# Reading a minibinder's interface with YuzD

The surface this binder covers on YuzD, a disulfide oxidoreductase from Bacilli, is mostly helical. A tryptophan lies within it, with acidic side chains to one side and basic ones to the other. The binder, a 94-residue miniprotein, meets this patch with its second and third helices.

Target sequence: MNPEGIFLNGRDVKIEVYGADVICASCVNAPSSKDTYEWLEAAITRKYPDHSFTIDYIDIEQPVGDEERAAIAEQVRNDEFFYPLVRIGDEIVGEGYIRLKPVFAELEKRGFIPSN

Starting binder: PLMELKRAMQAVAAAKLEELRIIAKKNITQEQFENKIEEIDFQIFIQFKSHLEETIAENQAEGELALQLKQVMEDQFFLVDRAMAEILEAFKNR

Backbone model:
Amino acid sequence: MNPEGIFLNGRDVKIEVYGADVICASCVNAPSSKDTYEWLEAAITRKYPDHSFTIDYIDIEQPVGDEERAAIAEQVRNDEFFYPLVRIGDEIVGEGYIRLKPVFAELEKRGFIPSN
Amino acid sequence: PLMELKRAMQAVAAAKLEELRIIAKKNITQEQFENKIEEIDFQIFIQFKSHLEETIAENQAEGELALQLKQVMEDQFFLVDRAMAEILEAFKNR
């Protein structure tokens, strides 16, 4: 893959998925938080192949390094949000059951342009 | 194991895409249909991932074989994307 040297604005977008290993007991074949993370990465890459982003999975029981991430993980552990929780920059775009439309809308606000 | 994985993924895709075509004939809005497409895309992803992981484990796949198995999934998902785009376009023109 050879990304074009022309990114709109030149922005690096950071996406975070806060999750846990617990499988939803009431859902038949319910996806894990890790499944959502992997699906989002694949879906975004397919729709916006010419744009760079990072996507990080944050285990809410073992958040690493960053005080802000640790604070958000604590909020999820305290049931202030449902996991998986998805942030783009400072914007929460989904919690619990993640929909692609809000994710894509926030990326496009930040200059992502979809491939045909 | 490559051909076996490919056939398993093709079977999953065929069944799920047929389910989507049946839904397309219902009295449903475009927004509701796009939501169904998203749901089925995720279901296909989960089943493809399950088959890939099972195949890797069963064959103790590492190195080049593991990469080739992952490429099979990417190739099959590309075909799913194209099929879903065609189904959505047909829905819009109904």

At the start, binder helix 2 lays F42 and F45 against target W39. Binder E34, N35 and E38 face the target stretch from R99 to K101, while binder K49 pairs with the target's own E38. From helix 3, F77 and D81 reach target R46.

All structures and binding outcomes here come from computation, and none is measured. Each variant is made from the running best and compared with it.

## 1. F45P

What happens when proline replaces F45 in binder helix 2?

Prediction: F45P is a far poorer predicted binder. The phenylalanine rests against target E38 and W39, whereas the variant cannot be placed reliably on the target. Proline removes the aromatic ring and lacks the backbone NH that a helix uses for hydrogen bonding, so both packing and helix probably suffer.

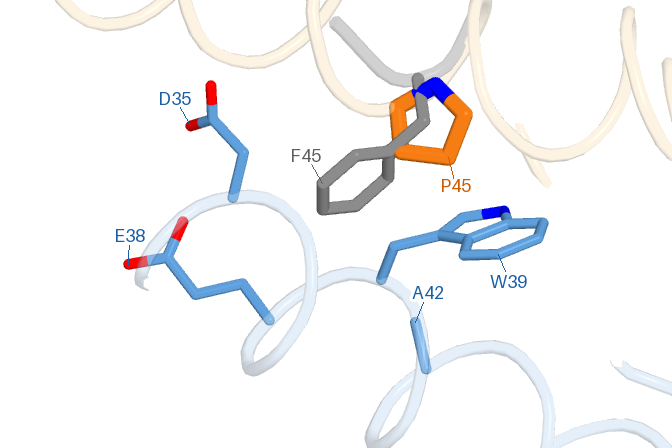
F45P, laid onto the earlier design's pose, with the old side chain gray, the new one orange and target D35, E38, W39 and A42 blue. Dashes in these pictures mark polar contacts in a single prediction; only those that persist from model to model count as bonds in the text.

## 2. E38L

How does the binder fare with leucine in place of E38, also in helix 2?

Prediction: E38L gives a much poorer predicted binder. The glutamate touches target W39, R99 and L100, forms a salt bridge with R99 and hydrogen-bonds to the L100 backbone. With leucine, no dependable binding arrangement emerges. Its side chain can make neither polar interaction, a likely reason for the loss.

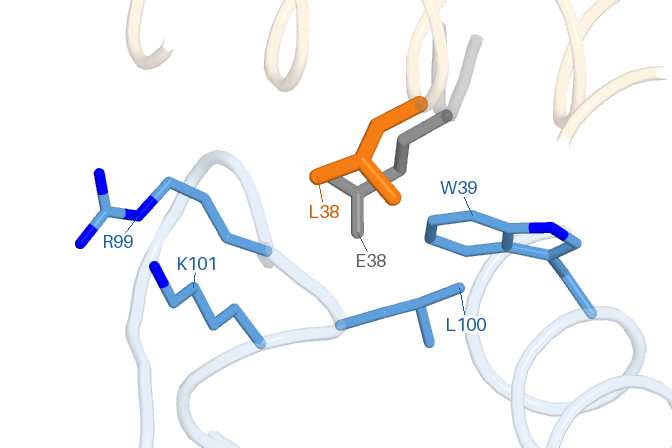
E38L beside target W39, R99, L100 and K101.

## 3. E38D

And if the same glutamate becomes aspartate, one carbon shorter?

Prediction: E38D is a better predicted binder and becomes the running best. Aspartate keeps the backbone hydrogen bond and the packing with target L100, while the contacts with W39 and R99 drop away in this model. The contacts alone do not explain the gain; perhaps a shorter side chain gives up less flexibility to make the same hydrogen bond.

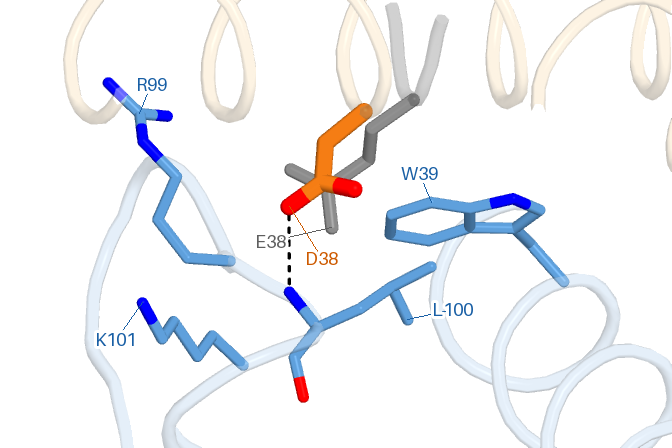
E38D with target W39, R99, L100 and K101.

## 4. F77L

What does exchanging F77 for leucine do on binder helix 3?

Prediction: The result is a better predicted binder, and F77L joins E38D in the running best. Leucine lies against target R46 as phenylalanine does, and binder F45 gains contact with target A42. The smaller hydrophobic side chain may let the helices settle a little differently.

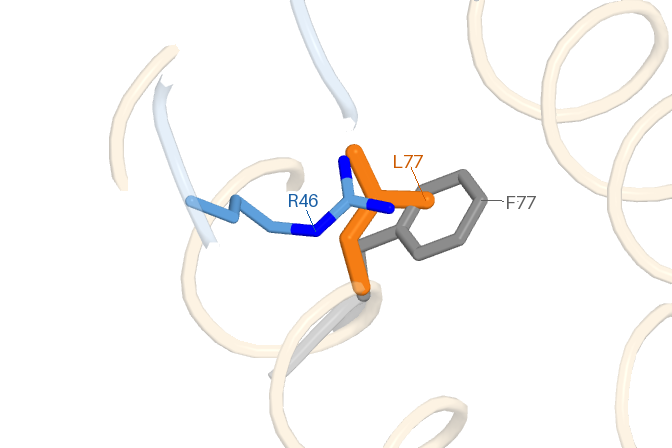
F77L next to target R46.

## 5. N27D and I56V

What follows from N27D in a binder loop together with I56V in helix 2?

Prediction: Predicted binding is about the same, and neither mutation is kept. Neither position has a lasting contact with the target before or after, which probably explains the tolerance.

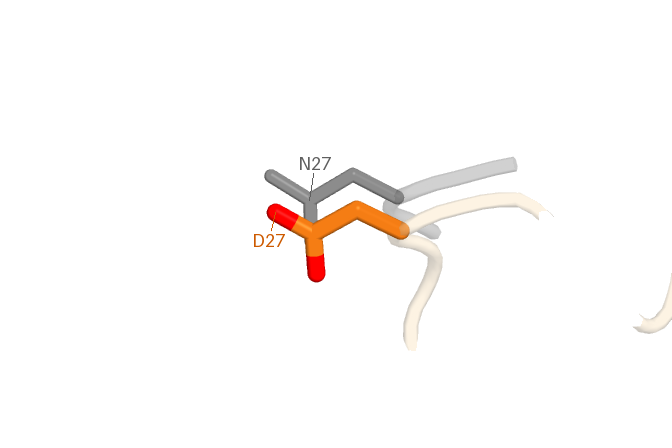
N27D, with no target residue near enough to draw.

## 6. L77D

Binder L77 sits against a positively charged arginine. What does an aspartate do there?

Prediction: L77D is a poorer predicted binder, so leucine stays. Aspartate still touches target R46 and adds a salt bridge to it. Plausibly, that bridge does not repay the loss of hydrophobic surface and the cost of drawing a charged group partly out of water.

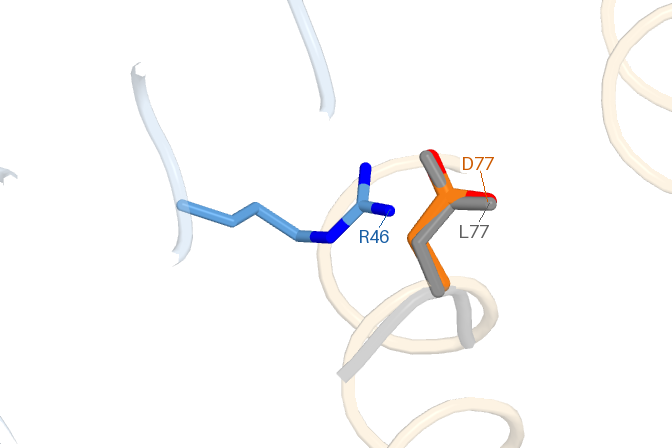
L77D beside target R46.

## 7. E34Y and D41Y

Suppose the helix 2 acids E34 and D41 both become tyrosine. What then?

Prediction: This variant is a far poorer predicted binder. In the running best, E34 pairs with target K101 and D41 hydrogen-bonds to target W39; with the tyrosines, the binder's placement is uncertain. Lost charge or added bulk could be responsible, at either position or both.

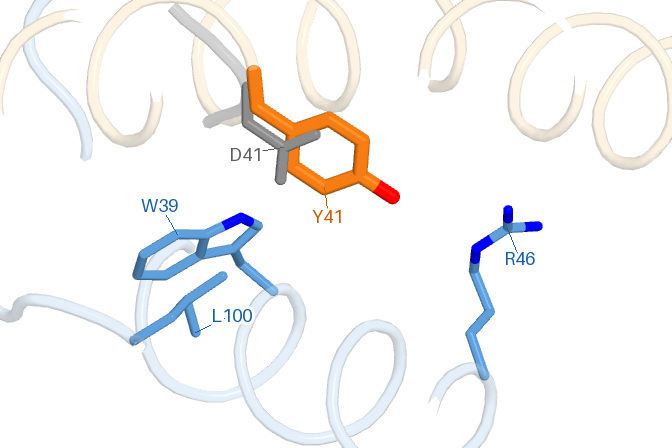
D41Y with target W39, R46 and L100.

## 8. F42P and K49T

How does helix 2 respond to F42P combined with K49T?

Prediction: Together they make a much poorer predicted binder. Beforehand, F42 nestles among target P31, D35, T36 and W39, and K49 forms a salt bridge with target E38. Afterwards there is no trustworthy model of the complex. Proline within the helix is the natural suspect, though its effect cannot be separated from that of K49T.

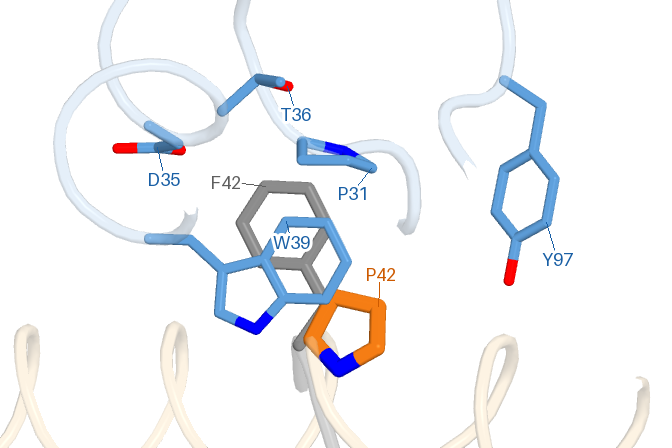
F42P among target P31, D35, T36, W39 and Y97.

## 9. K49R

What if binder K49 alone changes, this time to arginine?

Prediction: K49R is a comparable predicted binder, and lysine remains. Arginine keeps the salt bridge to target E38 and also reaches target D35. Either positive side chain appears to suit this acidic spot, and the extra pairing brings no evident benefit.

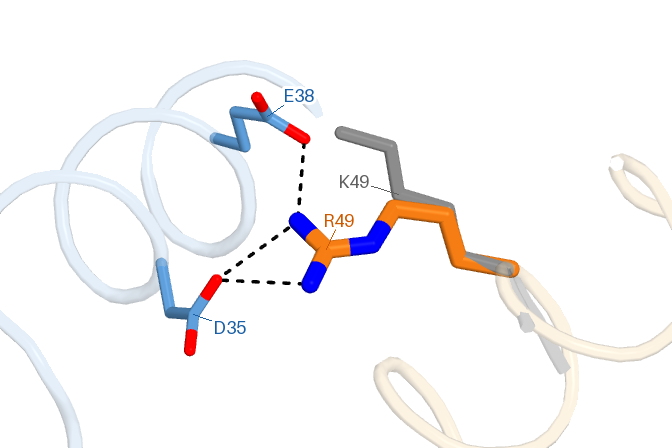
K49R facing target D35 and E38.

## 10. N35Y and F42M

Where do N35Y and F42M, both in helix 2, leave the design?

Prediction: Predicted binding is essentially unchanged, so the running best stands. Tyrosine stays against target R99 but loses the asparagine's hydrogen bond to it. Methionine holds on to target P31 and W39 while releasing D35 and T36. Binder E34 gains a salt bridge with R99, which may offset those losses.

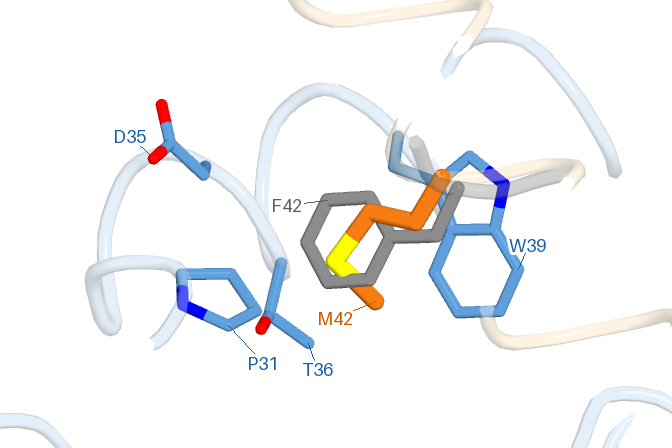
F42M with target P31, D35, T36 and W39.

## 11. E53D

Farther along helix 2, what comes of shortening E53 to aspartate?

Prediction: E53D is neither a better nor a poorer predicted binder, and it is not carried forward. Neither acid engages the target consistently, so side-chain length probably matters little here.

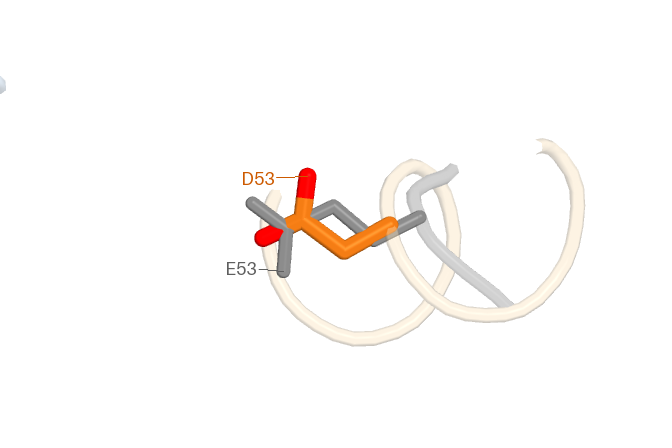
E53D, with no target residue within drawing distance.

## 12. D38W

What does a large aromatic side chain, tryptophan, do in place of binder D38?

Prediction: D38W yields a far poorer predicted binder. Tryptophan touches target L100 and F104, and binder E39 gains contact with target Y97, but the hydrogen bond to the L100 backbone disappears. The added packing seems unable to substitute for that polar anchor.

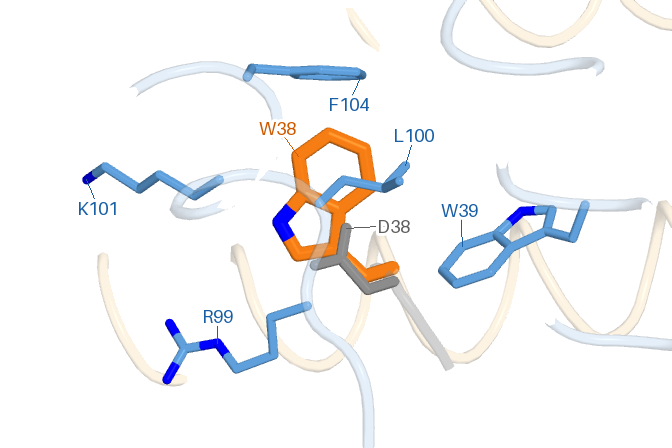
D38W among target W39, R99, L100, K101 and F104.

## 13. I46V and E74T

How do I46V in helix 2 and E74T in helix 3 fare together?

Prediction: This variant is a better predicted binder, and both mutations enter the running best. Valine keeps the isoleucine's contact with target D35. T74 just grazes target R46, where E74 has no stable contact, and binder F78 now leans on R46 too. A subtle improvement in fit is plausible, but neither mutation can be credited alone.

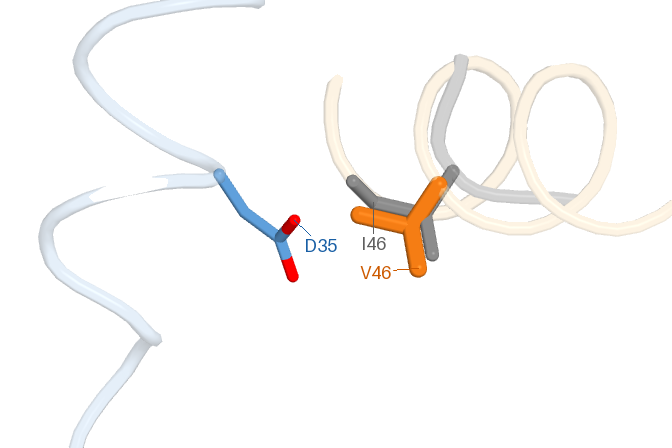
I46V beside target D35.

## 14. F45Y and L77Y

What happens with tyrosine at both binder F45 and L77?

Prediction: The pair produces a much poorer predicted binder. Y45 still meets target E38, W39 and A42, and Y77 still meets R46. Elsewhere, binder F78 leaves R46, and K49 loses a salt bridge with target D35 that it makes in the running best. The extra bulk or hydroxyl groups may shift the interface, although the contacts do not show which mutation matters more.

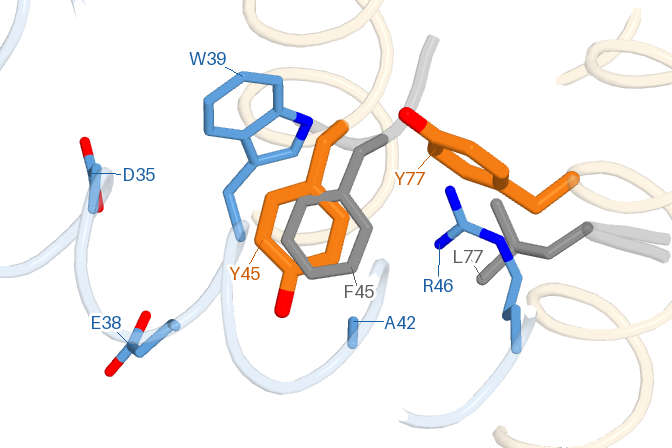
F45Y and L77Y with target D35, E38, W39, A42 and R46.

## 15. N35Q and D38L

What is the effect of N35Q and D38L, about a turn apart on helix 2?

Prediction: The variant is a far poorer predicted binder. In the running best, N35 hydrogen-bonds to target R99, while D38 bonds to the L100 backbone and now also pairs with R99. The variant sits differently on the target, with Q35 making no persistent contact and L38 only brushing target Y97. Given the E38L result, leucine is the likelier cause, though N35Q may contribute.

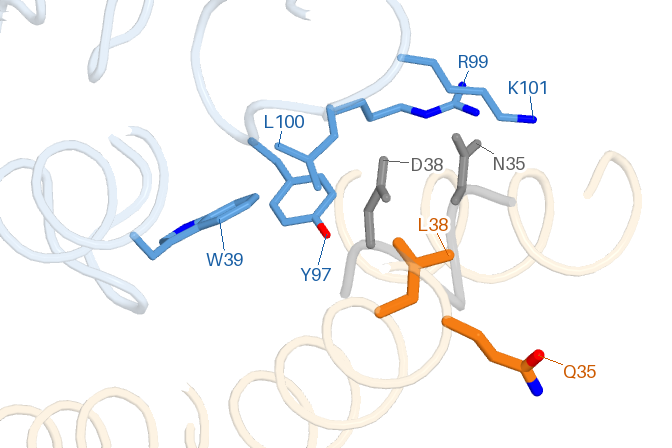
D38L and N35Q with target W39, Y97, R99, L100 and K101.

## 16. F42I and L77W

What results from a smaller side chain on helix 2, F42I, and a larger one on helix 3, L77W?

Prediction: The variant is about as good a predicted binder as the running best, which stays. Isoleucine retains target P31 and W39 but loses D35 and T36. Tryptophan spreads over target W39, A42, A43 and R46, hydrogen-bonding to the A42 backbone and, through its own backbone, to R46. Binder D41 and D81 add contacts with R46, while K49 loses its bridge to target D35. Gains and losses may cancel.

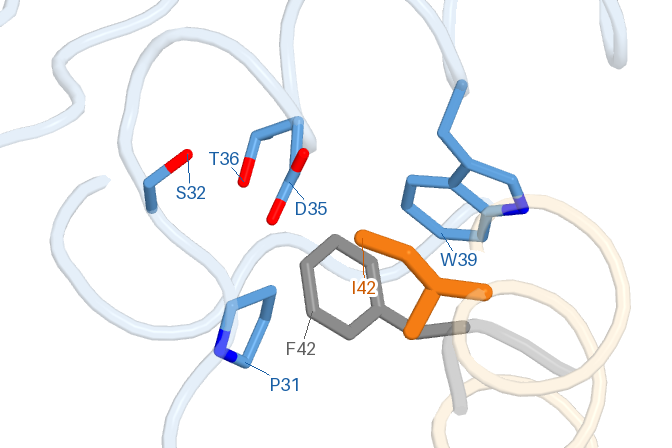
F42I among target P31, S32, D35, T36 and W39.

## 17. D38E

With F77L, I46V and E74T in place, what if binder D38 returns to glutamate?

Prediction: D38E is a far poorer predicted binder. Glutamate keeps the salt bridge with target R99 and the hydrogen bond and packing with L100, and it adds packing against W39 and R99. Farther along the helix, however, binder K49 loses target D35. The longer side chain may displace helix 2, an inference that also fits the earlier gain from E38D.

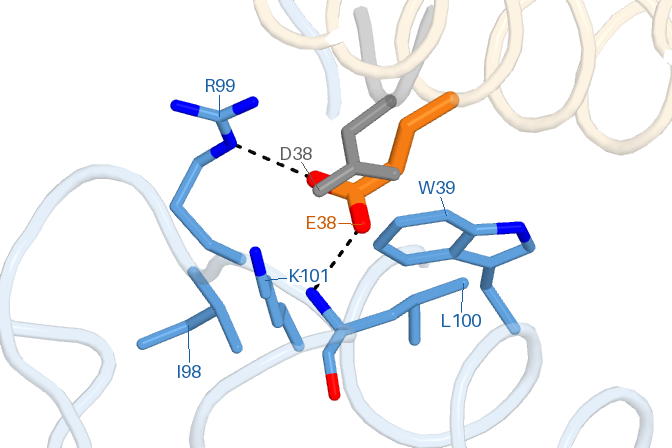
D38E beside target W39, I98, R99, L100 and K101.

## What YuzD wants from a binder

The overall best is variant 13, which carries E38D, I46V, E74T and F77L. It is a far better predicted binder than the start, and its interface is modelled with confidence.

Final binder: PLMELKRAMQAVAAAKLEELRIIAKKNITQEQFENKIDEIDFQIFVQFKSHLEETIAENQAEGELALQLKQVMTDQLFLVDRAMAEILEAFKNR

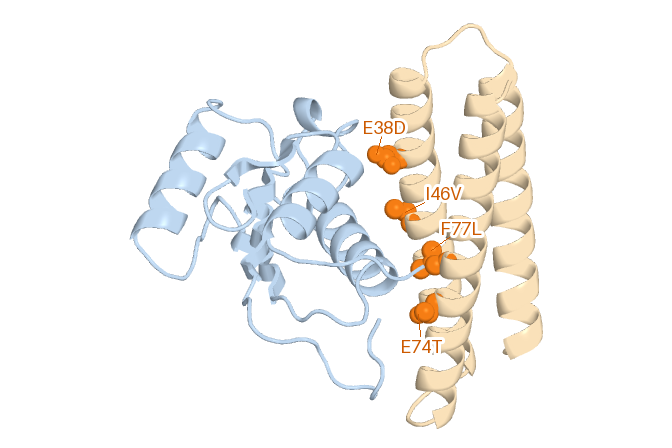
The final complex, with the target pale blue, the binder pale orange and side chains that differ from the start as orange spheres.

The predictions favor an unbroken helix 2 with aspartate at position 38, bonding to the target L100 backbone beside R99. Around target W39, they favor keeping binder F45 and a hydrophobic residue at 42, where methionine and isoleucine are tolerated in paired mutations. Binder E34 and D41 supply polar contacts to target K101 and W39, though they are tested only together. Position 49 can offer lysine or arginine to target D35 and E38.

On helix 3, leucine at 77 is favored over phenylalanine or aspartate against target R46, and T74 is favored in combination with V46 on helix 2. The predictions argue against proline in the binding helix, against glutamate, leucine or tryptophan at binder position 38, and against paired tyrosines at 34 and 41 or at 45 and 77. They also caution against choosing a side chain just because it adds a contact: on this surface, its length and chemistry appear to matter more.